# Reading a nanobody interface on mouse L-gulonolactone oxidase

The target is the FAD-binding PCMH-type domain of mouse L-gulonolactone oxidase: YGCSPEMYYQPTSVGEVREVLALARQQNKKVKVVGGGHSPSDIACTDGFMIHMGKMNRVLQVDKEKKQVTVEAGILLTDLHPQLDKHGLALSNLGAVSDVTVGGVIGSGTHNTGIKHGILATQVVALTLMKADGTVLECSESSNADVFQAARVHLGCLGVILTVTLQCVPQ

The starting binder is a nanobody (VHH): QVQLQESGGGLVQAGGSLRLSCAASGSIANLNKATWYRQAPGKQREWVATMYGDGDTIYASSVEGRFTLSRDNAKNTVYLQMNSLKPEDTAVYYCNLVIDLESYWGQGTQVTVSS

Structure prediction before any mutation:
């Protein structure tokens, strides 16, 4: 209440994310990424730019042999469940938290006393990340491993998570 | 059962250009993403670039501004245009296409950039 972000964006593409980050750099403004189901009025105040990833919500790949799925970071957990179920897959220990995005759970810095969010971060096998300067990293245990580990444990604002590859289990 | 045929590699002098092709045996109309990776001798495989189904592209910082992804749905082919090549770009280049959520890999094509 009484606060509004200077700019609030809901990008629909990687190009739109890049444009928002470029504009924030030009204006020397901070960027905060939000991925929950919250409206702008529910979001904590910031003096800079805010990005809601919820319109980047596609399933990009299903690997049935490895039981892995790659999704855009804005997909809600509640929307992801039926997609996995269609392919005979499930996330381990996924609980009642349904109005959060995959990227939001991983990137928010939330250490949830419920074990469920911590378990989701350990299920991440790869991600792509756009840094504030617009450079993109593909991250896994074998590629940019230091960035990958930091992004999963929320050790700071590293950038915008674009896609996430999750290890699933049989349903 | 889509099969991929990579081509367009070869020997080129520094500063030169090559265009790699990744031709699919079936339609790419439902392409979810296309990714190029490369692996130099003695090094880990490294991500080069990704094009999503909507045509949006992302590039590794080492190639941004020099490499360009594109596609031709009529030919079921994805391209990697490589300009201003450097000796550090020497590697086997691998194409990965995801079509109808299923991943397919090519066998790789050698690119060698001489100084």
């Amino acid at each position: 209440y009484g606060c509004s972000p200077e700019m609030y964006y809901q990008p629909t593409s990687v190009g739109e994310v890049r444009e928002v980050l470029a504009l924030a750099r030009q204006q020397n403004k901070k960027v905060k990424v939000v991925g929950g189901g919250h409206s702008p009025s529910d979001i904590a105040c910031t003096d800079g730019f805010m990005i809601h990833m919820g319109k980047m919500n596609r399933v990009l790949q299903v690997d049935k042999e490895k039981k892995q799925v790659t999704v855009e970071a804005g997909i809600l957990l509640t929307d992801l469940h039926p997609q996995l179920d269609k392919h005979g897959l499930a996330l381990s220990n996924l609980g009642a938290v349904s109005d959060v995005t995959v990227g939001g759970v991983i990137g928010s810095g939330t250490h949830n006393t419920g074990i469920k969010h911590g378990i989701l971060a350990t299920q991440v096998v790869a991600l792509t990340l756009m840094k504030a300067d617009g450079t993109v990293l593909e991250c896994s245990e074998s590629s940019n491993a230091d960035v990958f580990q930091a992004a999963r444990v929320h050790l700071g604002c590293l950038g915008v998570i674009l896609t996430v590859t999750l290890q699933c289990v049989p349903q | 059962q889509v099969q991929l045929q990579e081509s367009g590699g070869g020997l080129v002098q520094a500063g030169g250009s090559l265009r790699l092709s990744c031709a699919a045996s079936g339609s790419i109309a439902n392409l979810n993403k296309a990714t190029w990776y490369r692996q130099a001798p003695g090094k880990q495989r490294e991500w080069v670039a990704t094009m999503y189904g909507d045509g949006d592209t992302i590039y590794a910082s080492s190639v941004e501004g020099r490499f360009t992804l594109s596609r031709d749905n009529a030919k079921n082919t994805v391209y990697l245009q490589m300009n201003s090549l450097k000796p550090e770009d020497t590697a086997v280049y691998y194409c990965n296409l995801v079509i109808d959520l299923e991943s397919y890999w090519g066998q790789g094509t050698q690119v060698t950039v001489s100084s």

The site combines target strand residues Leu60 to Asp63, Val136, Glu138 and Thr163 with helix residues Val14, Gly15 and Arg18, and loop residues Ser13, Arg58 and Val59. The nanobody's CDR3 lies against the stretch from Val59 to Val62, its CDR2 meets the surface around Val14, and CDR1 and the framework add further contacts. Numbering runs sequentially along each chain rather than following an antibody scheme.

All structures and binding outcomes here are computational predictions, not measurements. Each candidate carries one mutation and is ranked against the incumbent, the best design up to that point.

## The flanks of CDR3 and the side of CDR2

The first candidate, Ser103→Gln in CDR3, ranks higher than the starting design. The serine only grazes target Gln61, whereas the glutamine packs against it and hydrogen-bonds to both Gln61 and Asp63. A longer side chain ending in an amide probably suits this spot because it reaches polar partners that serine cannot. This design becomes the incumbent, and Gln103 is carried forward.

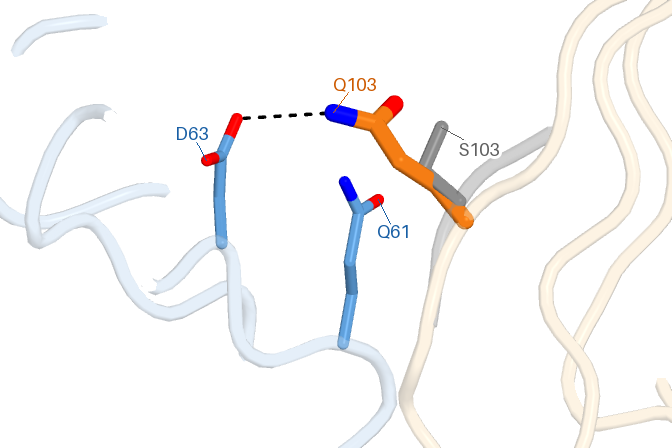
Ser103→Gln beside target Gln61 and Asp63, with the old side chain in gray, the new one in orange and target residues in blue. Dashes in these pictures mark polar contacts in a single prediction; a bond that most other predictions lack is treated as absent in the text.

Ile58→Trp, in CDR2, ranks far lower. The isoleucine rests on target Val14 and Val136, but with tryptophan the complex cannot be modelled reliably. Both side chains are hydrophobic, so the likely problem is fitting a broad, rigid ring where a compact branched group sits.

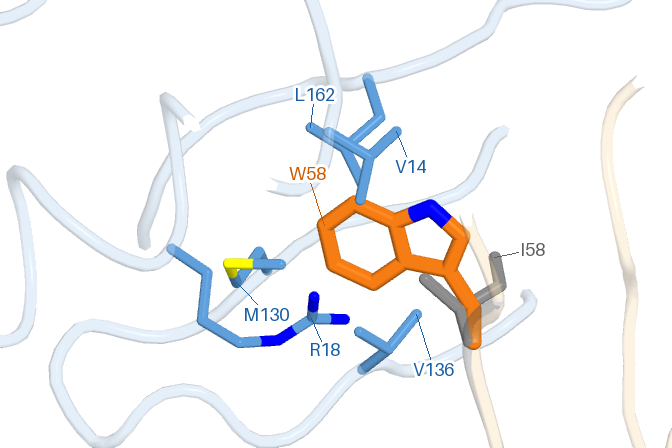
Ile58→Trp laid onto the earlier design's pose, with target Val14, Arg18, Met130, Val136 and Leu162.

With Glu102→Phe in CDR3, the candidate ranks lower. The glutamate makes only glancing contact with target Val62. Phenylalanine packs on target Lys64 instead, while the neighboring binder Gln103 loses its packing against Gln61. The new contact may not repay that disturbance, so Glu102 stays.

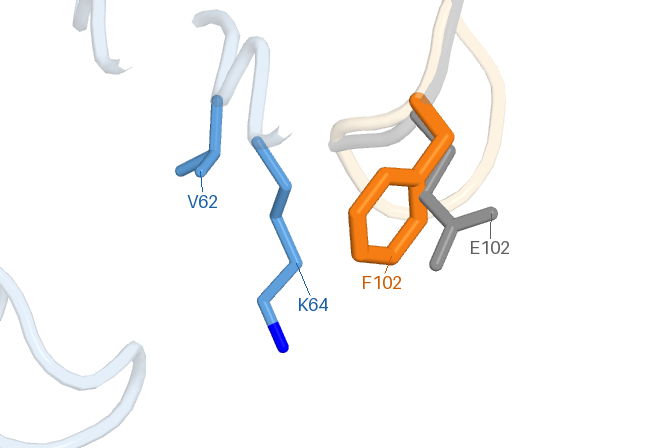
Glu102→Phe with target Val62 and Lys64.

## CDR3 along the target strand

Leu101→Asn ranks far below the incumbent. This CDR3 leucine packs along target Val59, Leu60, Gln61 and Val62, and its backbone hydrogen-bonds to the backbone of Val62. The asparagine candidate has no dependable predicted arrangement. Asparagine branches at the same point as leucine, but its shorter, polar side chain presumably cannot reproduce that packing.

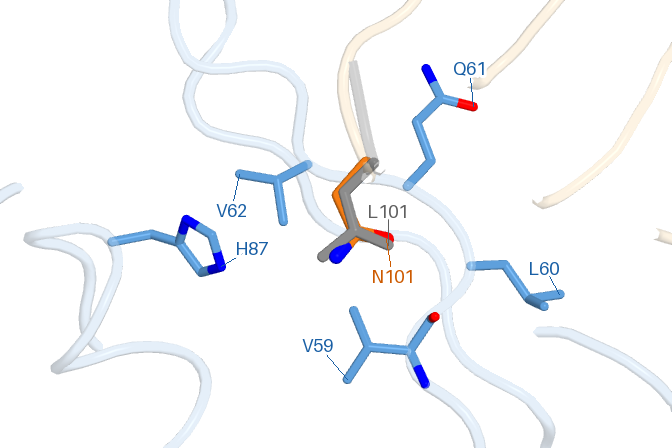
Leu101→Asn overlaid on the earlier pose, with target Val59 to Val62 and His87.

Val98→Glu, also in CDR3, ranks far lower too. Valine lies against target Gln61, and with glutamate the binder's placement becomes uncertain. A charged group is costly to shield from water, which may explain why it cannot stand in for this small nonpolar contact.

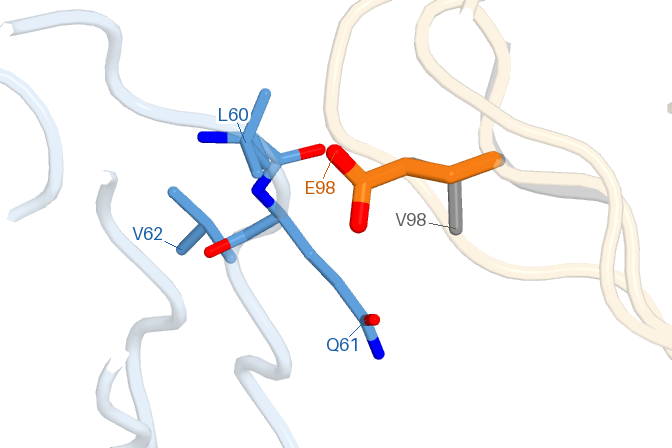
Val98→Glu overlaid on the earlier pose, with target Leu60, Gln61 and Val62.

The next candidate, Leu101→Pro, falls far down the ranking. No reliable complex emerges to show what replaces leucine's contacts. Proline has no backbone NH and restricts the loop's shape, so it could disturb the pairing with target Val62 as well as giving up leucine's reach.

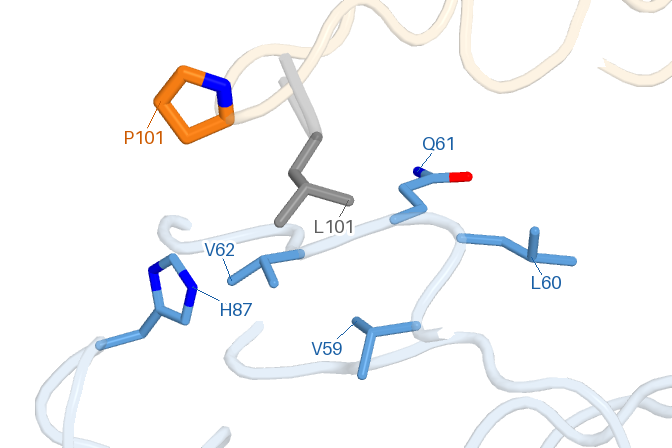
Leu101→Pro superimposed on the earlier pose, with target Val59 to Val62 and His87.

Leu101→Gln also ranks much lower, and its binding geometry is unresolved. Glutamine is long enough to reach the surface that leucine covers, but it brings an unbranched stem and a polar tip. Length alone appears insufficient against target Val59, Leu60 and Val62.

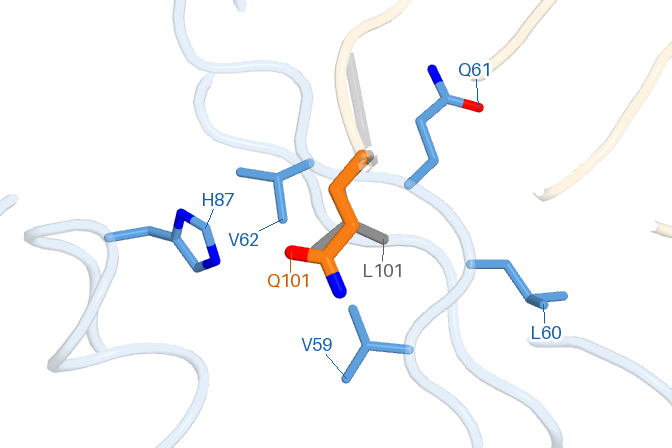
Leu101→Gln laid onto the earlier pose, with target Val59 to Val62 and His87.

## CDR2 near Val136

Ile58→Glu yields a candidate that ranks far lower. Isoleucine's packing on target Val14 and Val136 gives way to a complex too uncertain to interpret. Target Arg18 is nearby and could in principle pair with an acid, but that possibility does not seem to offset placing a charge against two valines.

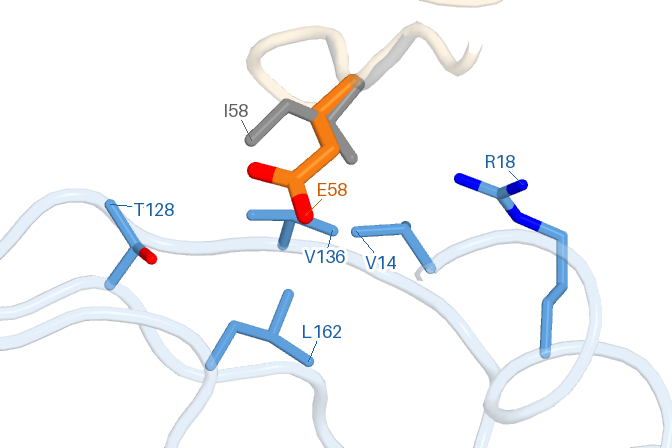
Ile58→Glu overlaid on the earlier pose, with target Val14, Arg18, Thr128, Val136 and Leu162.

The opposite charge, Ile58→Lys, likewise ranks far lower, with no trustworthy placement on the target. Since an acid, a base and a large aromatic all fare poorly, the two target valines probably favor a side chain that is both nonpolar and modest in size.

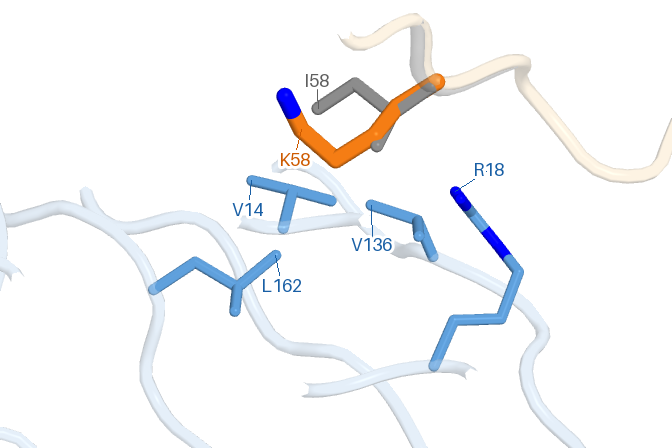
Ile58→Lys overlaid on the earlier pose, with target Val14, Arg18, Val136 and Leu162.

## Binder positions 101 and 59

Leu101→Ile ranks far lower than the incumbent. The prediction no longer settles on a complex, although isoleucine matches leucine in size and hydrophobicity. It branches one carbon closer to the backbone, changing both its outline and its backbone preferences. The fit along target Val59 to Val62 therefore seems to depend on leucine's particular shape.

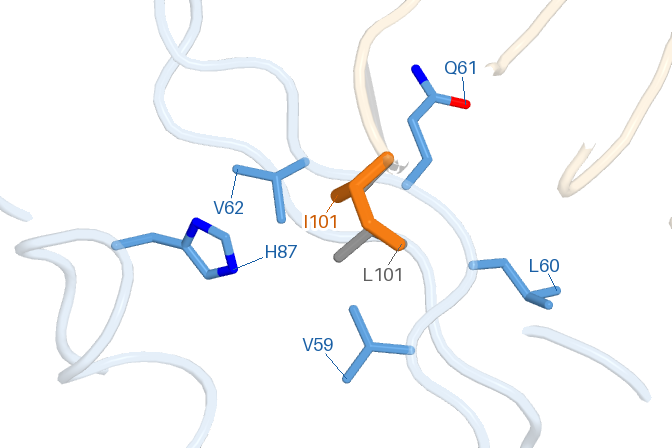
Leu101→Ile with target Val59 to Val62 and His87.

Tyr59→Met, in CDR2, ranks about level with the incumbent. Both the old and new side chains merely brush target Val136, so there is apparently little to gain or lose from the exchange. The incumbent keeps its tyrosine. Compare its neighbor, binder Ile58: adjacent residues can have very different roles when only one packs closely on the target.

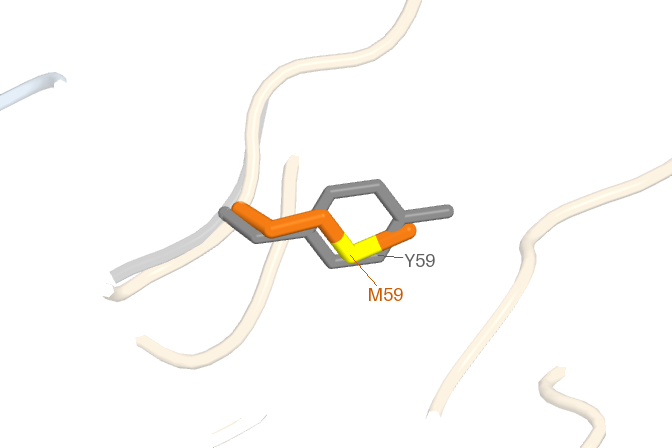
Tyr59→Met, with no target residue close enough to be drawn.

For Leu101→Ser, the ranking is far lower and the modelled complex is unreliable. Serine could still supply the backbone hydrogen bond to target Val62, but it is too small to cover the surface leucine does. This suggests that the backbone pairing needs side-chain packing to support it.

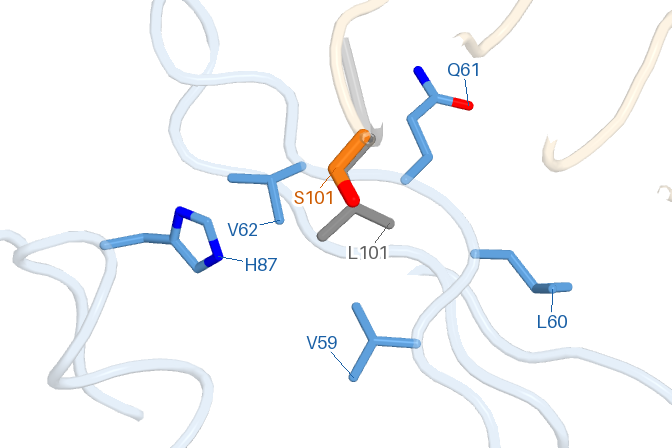
Leu101→Ser superimposed on the earlier pose, with target Val59 to Val62 and His87.

## The helix start and the surface around Leu60

Asp56→Asn, in CDR2, ranks far lower. The aspartate hydrogen-bonds to target Ser13 and to the backbone of Val14 and Gly15, and it also packs on Val14. With asparagine, no convincing complex is predicted. The start of a helix exposes backbone NH groups that suit a negatively charged acceptor. Asparagine keeps the shape but removes the charge and swaps an accepting oxygen for a donor, which probably breaks up this arrangement.

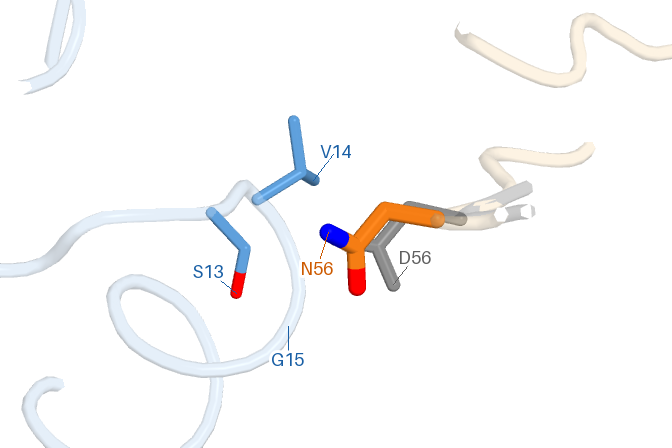
Asp56→Asn with target Ser13, Val14 and Gly15.

Val98→Asp places the candidate far below the incumbent. As with glutamate, valine's contact with target Gln61 gives way to an uncertain model. Shortening the acid does not help, which points toward charge or lost nonpolar packing rather than excess length. Only acids are tried here, so other chemistries remain open.

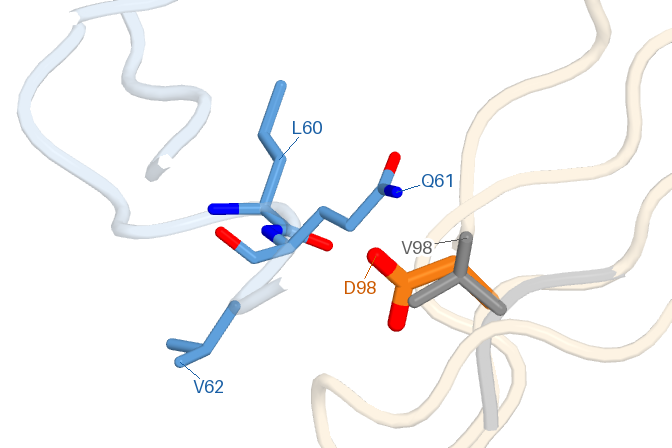
Val98→Asp laid onto the earlier pose, with target Leu60, Gln61 and Val62.

Tyr52→Asp, in CDR2, ranks much lower. The tyrosine packs on target Val14, Leu60 and Thr163, while the aspartate candidate cannot be positioned with confidence. Replacing a broad ring with a short acid likely leaves this largely nonpolar patch uncovered and puts a charge beside it.

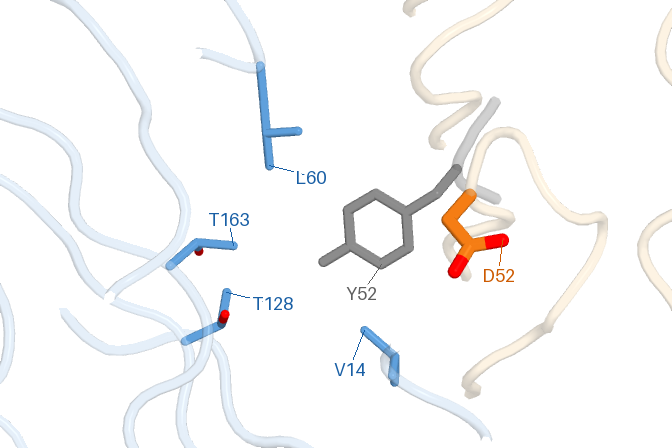
Tyr52→Asp with target Val14, Leu60, Thr128 and Thr163.

Tyr52→Phe ranks higher. Phenylalanine packs on the same target residues, Val14, Leu60 and Thr163, so the contacts alone do not explain the gain. One reasonable inference is that the ring does the useful work, while tyrosine's hydroxyl is partly shielded from water without a hydrogen-bond partner on the target. This candidate becomes the incumbent, carrying both Phe52 and Gln103.

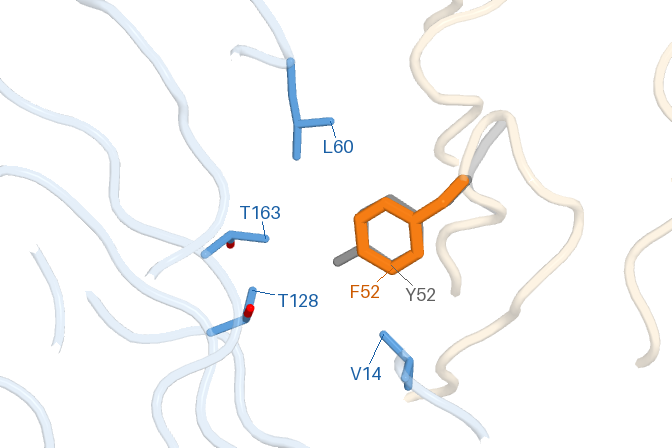
Tyr52→Phe with target Val14, Leu60, Thr128 and Thr163.

Made in that background, Leu101→Lys ranks far lower. The incumbent's leucine packs on target Val59, Leu60 and Val62 and keeps its backbone bond to Val62, but the lysine candidate lacks a reliable binding geometry. Lysine's flexible carbon chain and charged tip are presumably a poor substitute for leucine's branched, nonpolar end.

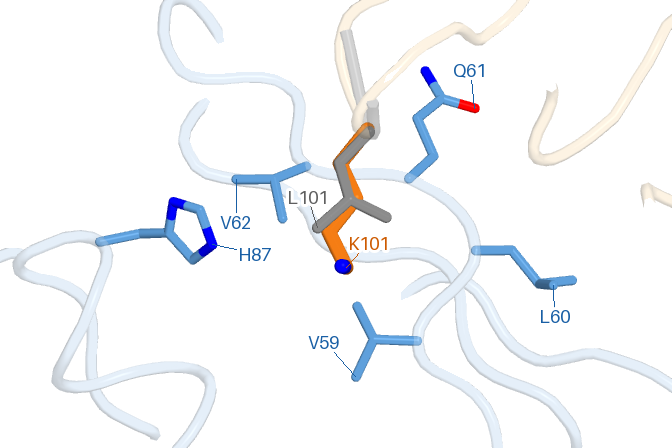
Leu101→Lys with target Val59 to Val62 and His87.

## What the target favors

The best design overall combines Ser103→Gln and Tyr52→Phe. It ranks far higher than the starting nanobody, and its interface is predicted with confidence.

Its sequence is: QVQLQESGGGLVQAGGSLRLSCAASGSIANLNKATWYRQAPGKQREWVATMFGDGDTIYASSVEGRFTLSRDNAKNTVYLQMNSLKPEDTAVYYCNLVIDLEQYWGQGTQVTVSS

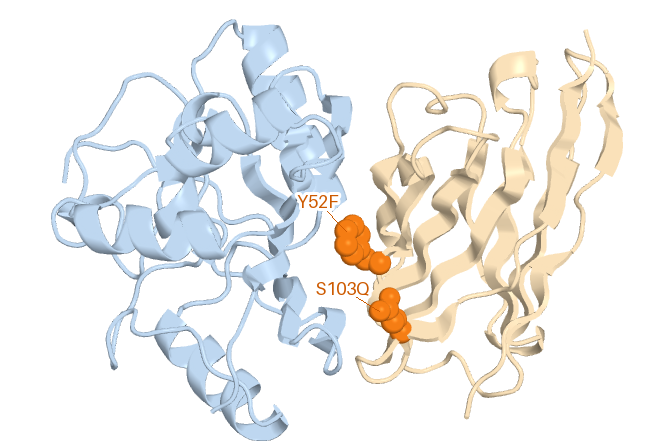
The whole final complex, with the target in pale blue, the binder in pale orange and the side chains that differ from the start as orange spheres.

Several supporting contacts go untested by mutation. Binder Asn32 packs on target Leu60, Lys33 hydrogen-bonds to target Gln61, Trp47 rests on target Val136 and Glu138, and Asp54 forms a salt bridge with target Arg58. In the final model, the backbone of binder Thr57 also hydrogen-bonds to target Arg18, and binder Ile58 packs on Val136 but no longer on Val14.

The predictions favor closely fitted nonpolar side chains at the heart of the interface. Leucine at binder position 101 suits target Val59, Leu60 and Val62, with its backbone paired to Val62. Phenylalanine at 52 covers target Val14, Leu60 and Thr163, isoleucine at 58 fits against target Val136, and valine at 98 lies against target Gln61. Polar groups are favored where they meet specific partners: aspartate at binder position 56 for the helix start, and glutamine at 103 for target Gln61 and Asp63. Binder position 59 tolerates methionine without benefit.

The same predictions argue against acids at binder positions 52 and 98, either charge or a bulky ring at 58, and phenylalanine at 102. They also caution against seemingly conservative swaps, since isoleucine at 101 and asparagine at 56 both rank far lower. This target appears to want leucine's exact shape along its strand and a negative charge at the start of its helix.